Target, a DUF7768 domain-containing protein from Selenomonas (possibly a single domain of it): MNASFPIIYICSAYRNNPRVNIMRAREYCRFAVRRGCIPLAPHLLFPQFMSEEQDRELAIHMNFVLLRQCKELWAFGMEITEGMQMEIAKARSLCIPVRYYNTKCEEVVWG

Starting nanobody: QVQLQESGGGLVQAGGSLRLSCAASGNTSSISIMGWYRQAPGKEREFVAAISWRGSTDYADSVKGRFTISRDNAKNTVYLQMNSLKPEDTAVYYCASDDTKYWGQGTQVTVSS

The two are predicted to dock like this:
Amino acid sequence: MNASFPIIYICSAYRNNPRVNIMRAREYCRFAVRRGCIPLAPHLLFPQFMSEEQDRELAIHMNFVLLRQCKELWAFGMEITEGMQMEIAKARSLCIPVRYYNTKCEEVVWG
Amino acid sequence: QVQLQESGGGLVQAGGSLRLSCAASGNTSSISIMGWYRQAPGKEREFVAAISWRGSTDYADSVKGRFTISRDNAKNTVYLQMNSLKPEDTAVYYCASDDTKYWGQGTQVTVSS
């Protein structure tokens, strides 16, 4: 059960500007790798073969299944989107620690 | 508040080169991504290239291999080197930052056949 590299759920914006948000999410994943973690970013994976129009509810369910396997959730960005808030709320209900970072991967505290 | 100022546009023959610059000023410490977009007459504004603060890049398929985006963090400036220009590249080129929240005024690039 306990892996040698903790799995970290990468939580960040996607829908409002996918091209830019994919670039950011890849950088967030690289940040996690440099900290000795395995980044899990479903929004870099599922959109390659699932559509927002047809598969959104299924993708959300799959995200929550994957989140349960993660040691922590790391939320990145200057604003918390509706989709991010759902994932953060789910993490808290599962007692999974949540950390907040800005877009330059500097840890922040949201008041 | 961020201000973006483009320069380097002009008239060039097909096959030629131009280098665009975008200088950022104001509260630049919050900028994580800068990019270039373009708008030809009668068309919608389209993505050209973007670069992150760590140097990662992305390009539209139509310019990949011909255009190179780069940055100089000390000057808060991003560059777009445009080689092998085609008449289809004729457009107003806009610099943008942070999910297209801030835009420059645009610089005209005209490629003649």
């Amino acid at each position: 059960m306990n892996a040698s590299f903790p799995i970290i759920y990468i939580c960040s914006a996607y829908r409002n500007n996918p091209r830019v948000n994919i670039m950011r999410a890849r950088e967030y994943c690289r940040f996690a790798v440099r900290r000795g973690c395995i980044p899990l970013a479903p929004h870099l994976l599922f959109p390659q073969f699932m559509s927002e129009e047809q598969d959104r509810e299924l993708a959300i369910h799959m995200n929550f299944v994957l989140l349960r396997q993660c040691k922590e959730l790391w939320a990145f960005g200057m604003e918390i989107t509706e989709g991010m808030q759902m994932e953060i709320a789910k993490a808290r209900s599962l007692c999974i620690p949540v950390r907040y970072y800005n877009t330059k991967c500097e840890e922040v505290v949201w008041g | 508040q961020v201000q973006l100022q483009e320069s380097g546009g002009g008239l060039v023959q097909a096959g030629g080169s131009l280098r665009l610059s975008c200088a950022a000023s104001g509260n630049t410490s919050s900028i994580s991504i800068m990019g270039w977009y373009r708008q030809a007459p009668g068309k919608e504004r389209e993505f050209v290239a973007a670069i992150s603060w760590r140097g990662s890049t992305d390009y539209a398929d139509s310019v990949k291999g011909r255009f190179t985006i780069s940055r100089d963090n000390a000057k808060n400036t991003v560059y777009l080197q445009m080689n092998s220009l085609k008449p289809e590249d004729t457009a107003v080129y806009y610099c943008a930052s942070d999910d297209t929240k801030y835009w420059g005024q645009g610089t005209q690039v005209t490629v003649s056949s």

The site lay on the target's helical residues R19, V20, M23, R24, E27, R30 and R34, along with loop residues N17, T103, K104 and C105. It offered a small hydrophobic patch amid mostly positive charges. Numbering runs sequentially along each chain, with no antibody scheme applied. The structures and all effects on binding described here came from computation rather than measurement.

At the outset, the nanobody's I33, A50 and F47 rested against the target's V20, M23 and R19 area, and its D58 paired with target R19. CDR1 reached target R24 and K104, CDR2 lay over target E27, and the CDR3 aspartates D98 and D99 faced R24. Every substitution below was made in the nanobody, and each step was compared with the parent sequence, meaning the best design up to that point.

Step 1 combined S32D in CDR1 with R54K in CDR2. S32 had hydrogen bonded to target R24, while R54 lay against target E27, close to the like charge of R34. The pair was predicted to strengthen binding and became the parent sequence. D32 formed a salt bridge with R24 and touched target T103 and K104, whereas K54 kept the arginine's contacts. The new charge pair was a plausible source of the gain, although the two substitutions were not separated.

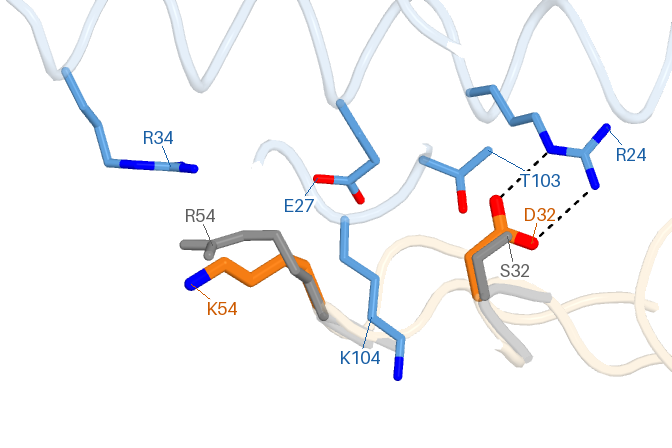
S32D and R54K with target R24, E27, R34, T103 and K104; old side chains are gray, new ones orange and target residues blue. In every panel, a dashed line is a polar contact in that particular model; some don't hold up in repeat predictions, and the text doesn't count them.

Step 2 tried S29N in CDR1 and D99N in CDR3. S29 had a backbone hydrogen bond to target K104, and D99 a salt bridge to target R24. Predicted affinity stayed about level, so the parent sequence was kept. N29 preserved the backbone bond, and N99 exchanged the salt bridge for a hydrogen bond and packing with target N17. Elsewhere, nanobody S56 gained a hydrogen bond to target R30 and D32 lost touch with K104. The gains and losses may have cancelled.

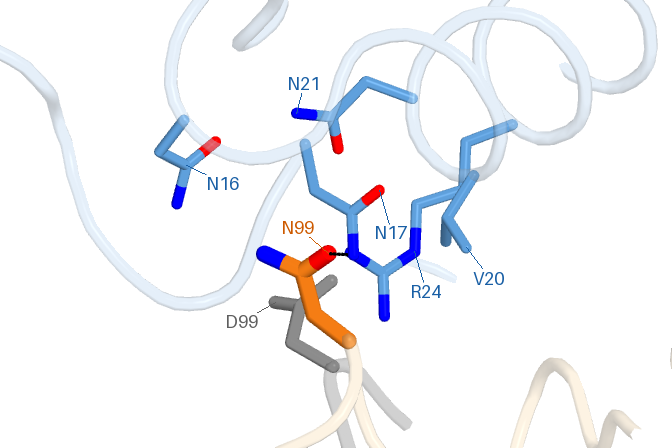
D99N with target N17, V20, N21 and R24.

Step 3 made W53R alone, replacing a CDR2 tryptophan that leaned on target K104. This was predicted to destabilize the complex severely and was discarded. The model could not place the nanobody reliably, leaving no new contacts to inspect. An indole offers a broad face for a lysine's hydrocarbon stem, and arginine probably gave that up while bringing positive charge next to K104.

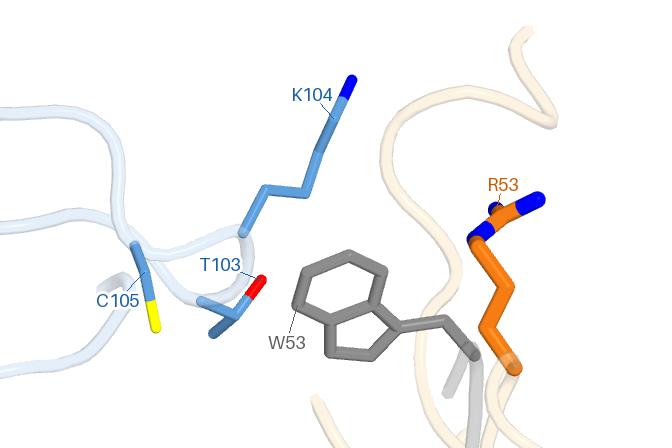
W53R with target T103, K104 and C105.

Step 4 paired D32P with W53R. The aspartate had bridged to target R24 and touched T103 and K104, and the tryptophan had also contacted K104. The variant was expected to be a far weaker binder and was dropped, with no dependable docking arrangement. Proline cannot form a salt bridge and restricts the backbone, but W53R had been heavily penalized by itself, so proline's share was unknown.

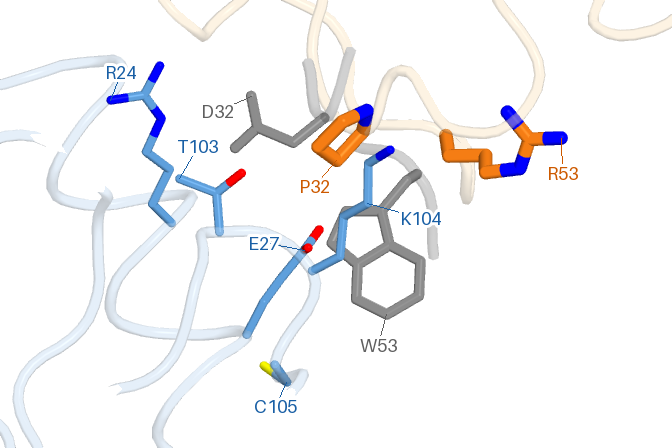
D32P and W53R with target R24, E27, T103, K104 and C105.

In step 5, D32Q replaced the aspartate paired with target R24, and Y59D replaced a CDR2 tyrosine that only grazed target R19. Predicted affinity fell sharply, and neither was kept. The bound geometry was too uncertain to interpret. Losing the charge at position 32 was a reasonable suspect, though a contribution from Y59D could not be excluded.

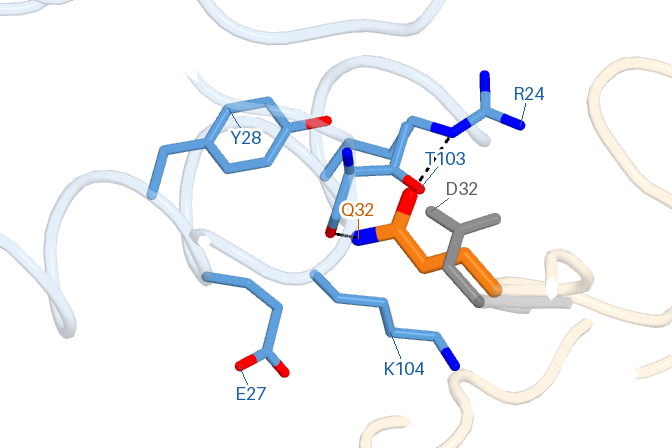
D32Q with target R24, E27, Y28, T103 and K104.

Step 6 introduced D32N and I33L side by side in CDR1. D32 had held target R24, while I33 sat against target V20, M23 and R24. Together they were predicted to weaken binding greatly, and the parent sequence stood. Again no trustworthy complex emerged. Asparagine removed a charge and leucine moved a branch point over the hydrophobic patch, and either could have disturbed the fit.

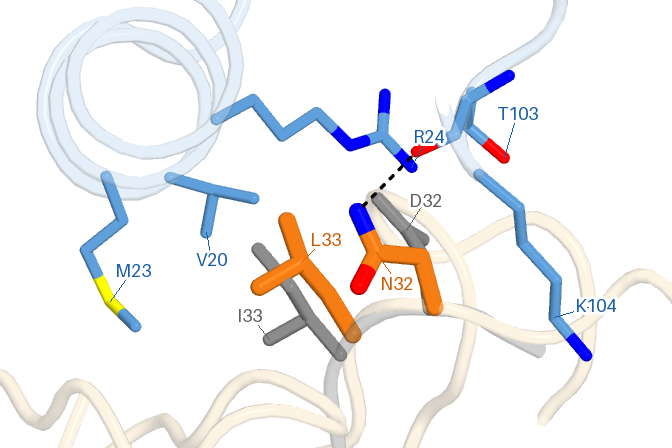
I33L and D32N with target V20, M23, R24, T103 and K104.

Step 7 was W53S, which put a small polar residue where the tryptophan had met target K104. A much weaker binder was expected, and the substitution was rejected. Its position on the target could not be modelled with confidence. Because neutral serine fared badly just as arginine had, charge repulsion could not be the whole explanation. Loss of the large aromatic surface fitted both results.

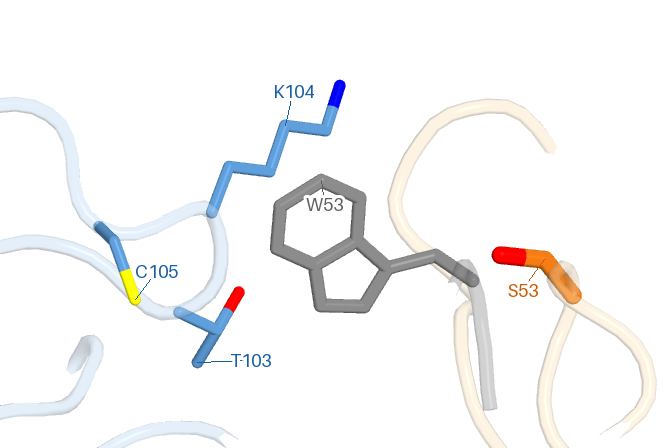
W53S with target T103, K104 and C105.

Step 8 combined D32S, restoring the starting serine in place of target R24's salt bridge partner, with W53R at the K104 contact. The combination was predicted to destabilize the complex heavily and went no further. No reliable binding mode was found. Since W53R alone could account for that, the step said little about serine.

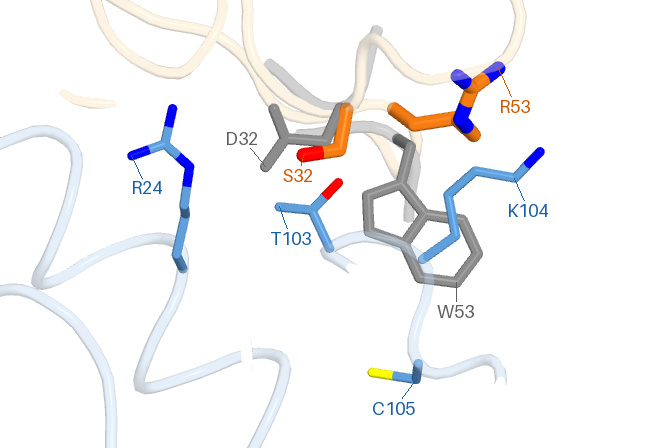
D32S and W53R with target R24, T103, K104 and C105.

Step 9 changed only D99, the CDR3 residue that formed a salt bridge with target R24, through D99Q. Predicted affinity fell, so the aspartate stayed. Q99 hydrogen bonded to target N21 and R24 and rested against R24, but these neutral contacts apparently did not repay the lost charge pair. Asparagine had also lost that pair in step 2, where its contact with N17 or the accompanying changes may have compensated.

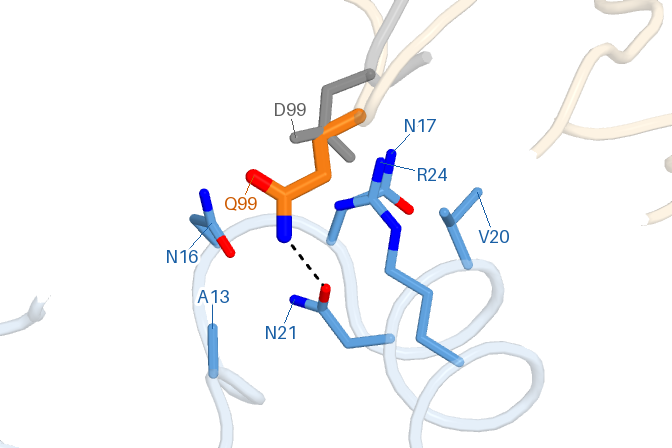
D99Q with target N17, V20, N21 and R24.

Step 10 joined Y59F to D98V. In the parent sequence, Y59 brushed target R19 and D98 had only marginal contact with target R24. The pair was predicted to weaken binding and was set aside. F59 remained at the fringe of R19, and V98 settled against target V20. That added hydrophobic contact did not explain the decline. Removing a negative charge near a basic surface might have, but it was not tested separately.

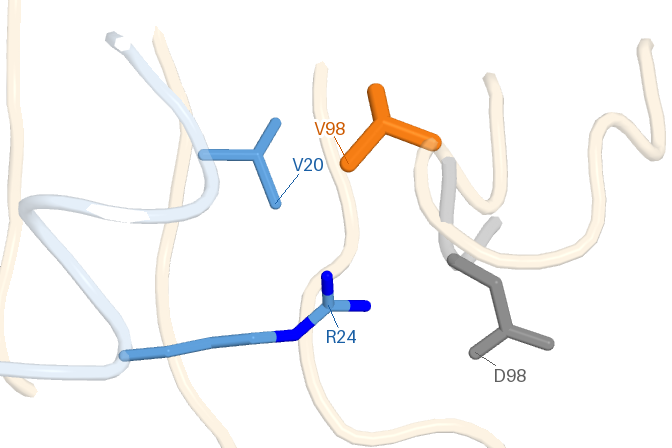
D98V with target V20 and R24.

Step 11 tested K54Y, at the lysine lying against target E27 and near target R34. This variant was expected to be a weaker binder, and the lysine was retained. Y54 still contacted E27, reached target K104 and hydrogen bonded to its backbone, while nanobody D32 lost its own contact with K104. Perhaps a positive charge beside E27 was worth more than relief from R34, or the ring disturbed CDR1.

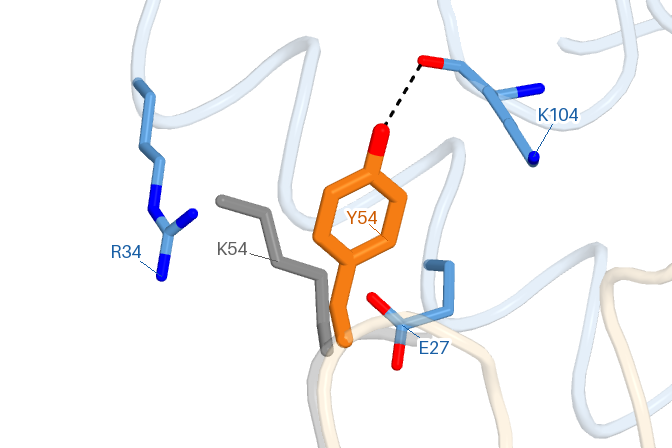
K54Y with target E27, R34 and K104.

Step 12 combined Y59F with T100N in CDR3. Y59 was at the edge of target R19, and T100 had no consistent contact with the target. Predicted affinity rose, and both substitutions entered the parent sequence. F59 still only skimmed R19, and N100 came into faint contact with target N17. Such light contacts did not explain the improvement, and neither substitution could be credited alone.

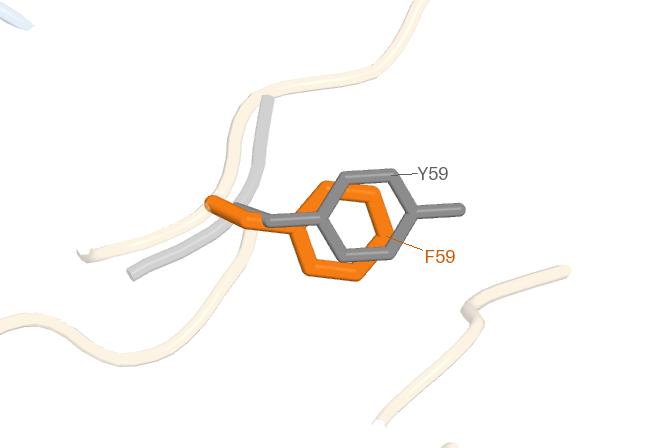
Y59F, with no target residue near enough to be drawn.

Step 13 made S29A and D32N. S29 had bonded to target K104 through the backbone, and D32 had paired with target R24 while touching T103. Binding was predicted to weaken drastically, and both were left behind. The model settled on no credible placement. Alanine can in principle keep a backbone hydrogen bond, so suspicion fell more on the neutralized aspartate, without this pair proving it.

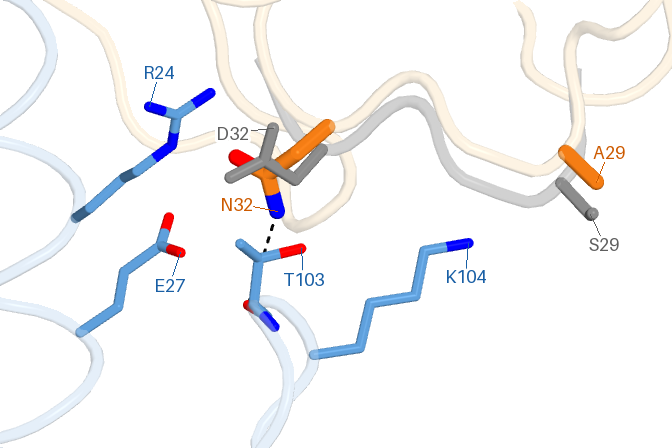
D32N and S29A with target R24, E27, T103 and K104.

Step 14 brought together I31L and K54G. I31 in CDR1 had a backbone hydrogen bond to target K104, and K54 lay along target E27, near R34. These were predicted to destabilize the complex substantially and were not adopted. L31 lost the hydrogen bond and hardly reached K104, while G54 kept only a trace of contact with E27. Nanobody D32 gained a hydrogen bond to target T103 and I33 gained contact with R24, apparently too little to offset the loosening in both loops.

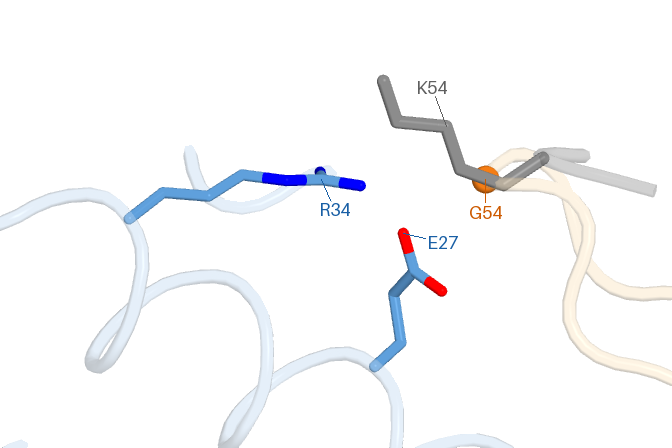
K54G with target E27 and R34.

Step 15 used D32Y and K54R, replacing the aspartate at target R24 and T103 and restoring the original arginine where lysine had met target E27. Predicted affinity dropped steeply, so the parent sequence was unchanged. No well-defined complex was obtained. Arginine had been accommodated in the starting design, which made the bulky, uncharged tyrosine the likelier cause.

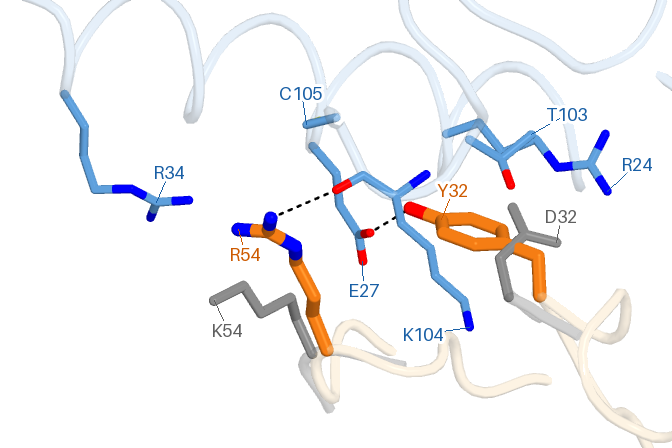
D32Y and K54R with target R24, E27, R34, T103, K104 and C105.

Step 16 was S52I, at a CDR2 serine that hydrogen bonded to target E27. It was predicted to stabilize the complex and was carried into the parent sequence. I52 nestled against target M23, R24 and E27, while the serine's hydrogen bond and that of nanobody S56 to E27 both disappeared. Covering methionine and the hydrocarbon stems of the charged residues probably outweighed those bonds, since polar groups at a surface can often be satisfied by water.

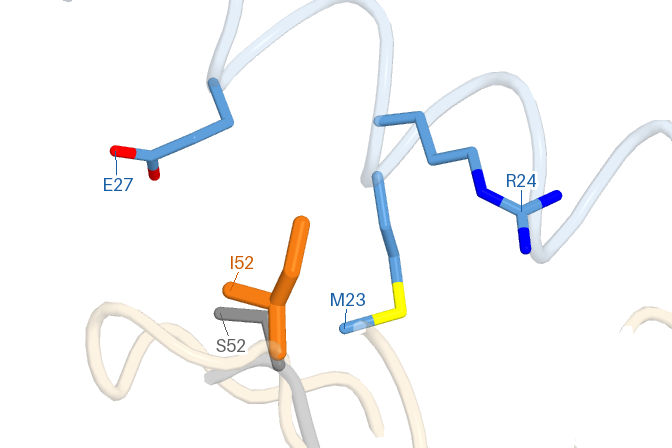
S52I with target M23, R24 and E27.

Step 17 examined D32N by itself, at the aspartate that bridged to target R24 and touched T103. The result was expected to be a much weaker binder, and D32 was kept. N32 still hydrogen bonded to R24 and still contacted T103. With shape and contacts so nearly preserved, this was the clearest evidence that the negative charge itself mattered.

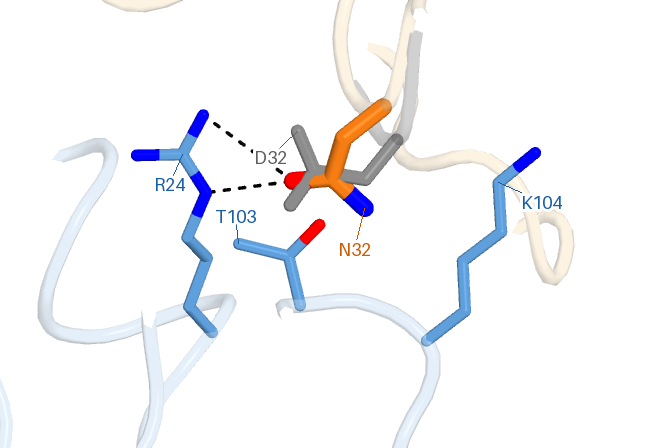
D32N with target R24, T103 and K104.

Step 18 made D32G, removing the side chain that engaged target R24 and T103. This was predicted to weaken binding severely and was rejected, with no convincing bound structure. Glycine offered neither charge nor packing and may have made CDR1 more flexible. The result agreed with the need for a negative charge suggested by asparagine.

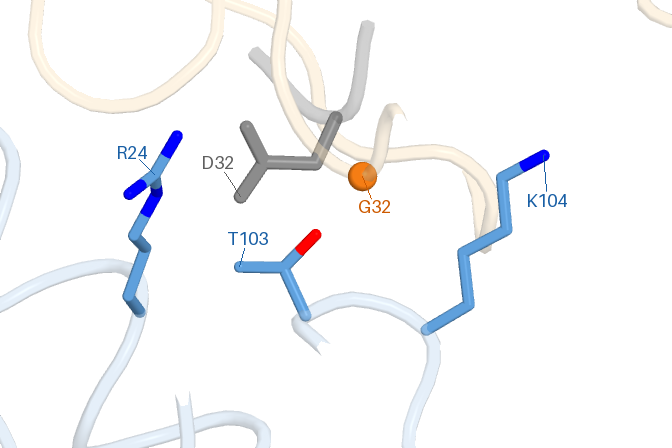
D32G with target R24, T103 and K104.

The best design overall came from step 16 and carried S32D, S52I, R54K, Y59F and T100N. It was predicted to bind far more strongly than the starting nanobody, and its interface was modelled with confidence.

Final nanobody: QVQLQESGGGLVQAGGSLRLSCAASGNTSSIDIMGWYRQAPGKEREFVAAIIWKGSTDFADSVKGRFTISRDNAKNTVYLQMNSLKPEDTAVYYCASDDNKYWGQGTQVTVSS

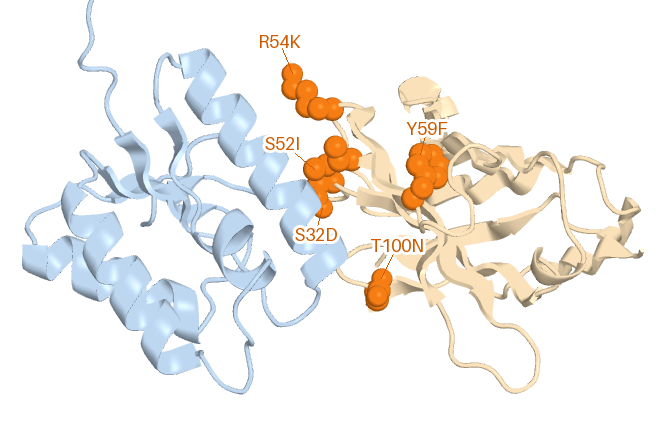
The whole final complex, with the target pale blue, the nanobody pale orange and side chains that differ from the start as orange spheres.

For this target, the predictions favored negative charge around R24. Aspartate at nanobody position 32 was the strongest case, with D99 in a supporting role. They also favored a large aromatic residue at position 53, where tryptophan lay against target K104 and, in the final model, hydrogen bonded to the backbone of T103. Over target M23 and the stems of R24 and E27, hydrophobic isoleucine at position 52 was preferred to serine. Beside E27, lysine at position 54 did better than tyrosine despite the nearby R34.

The rest of the modelled interface came from nanobody I33 and A50 on the V20 and M23 patch, F47 and D58 at target R19, S56 at target R30, and the backbone bonds of S29 and I31 to target K104. These were never varied individually, so their importance was less certain. The predictions argued most firmly against neutralizing position 32, even with a similarly shaped amide, and against a small or positively charged residue at position 53. They also cautioned against giving up a charge pair just to add neutral contacts, as glutamine at 99 and tyrosine at 54 both made new contacts yet lowered predicted affinity.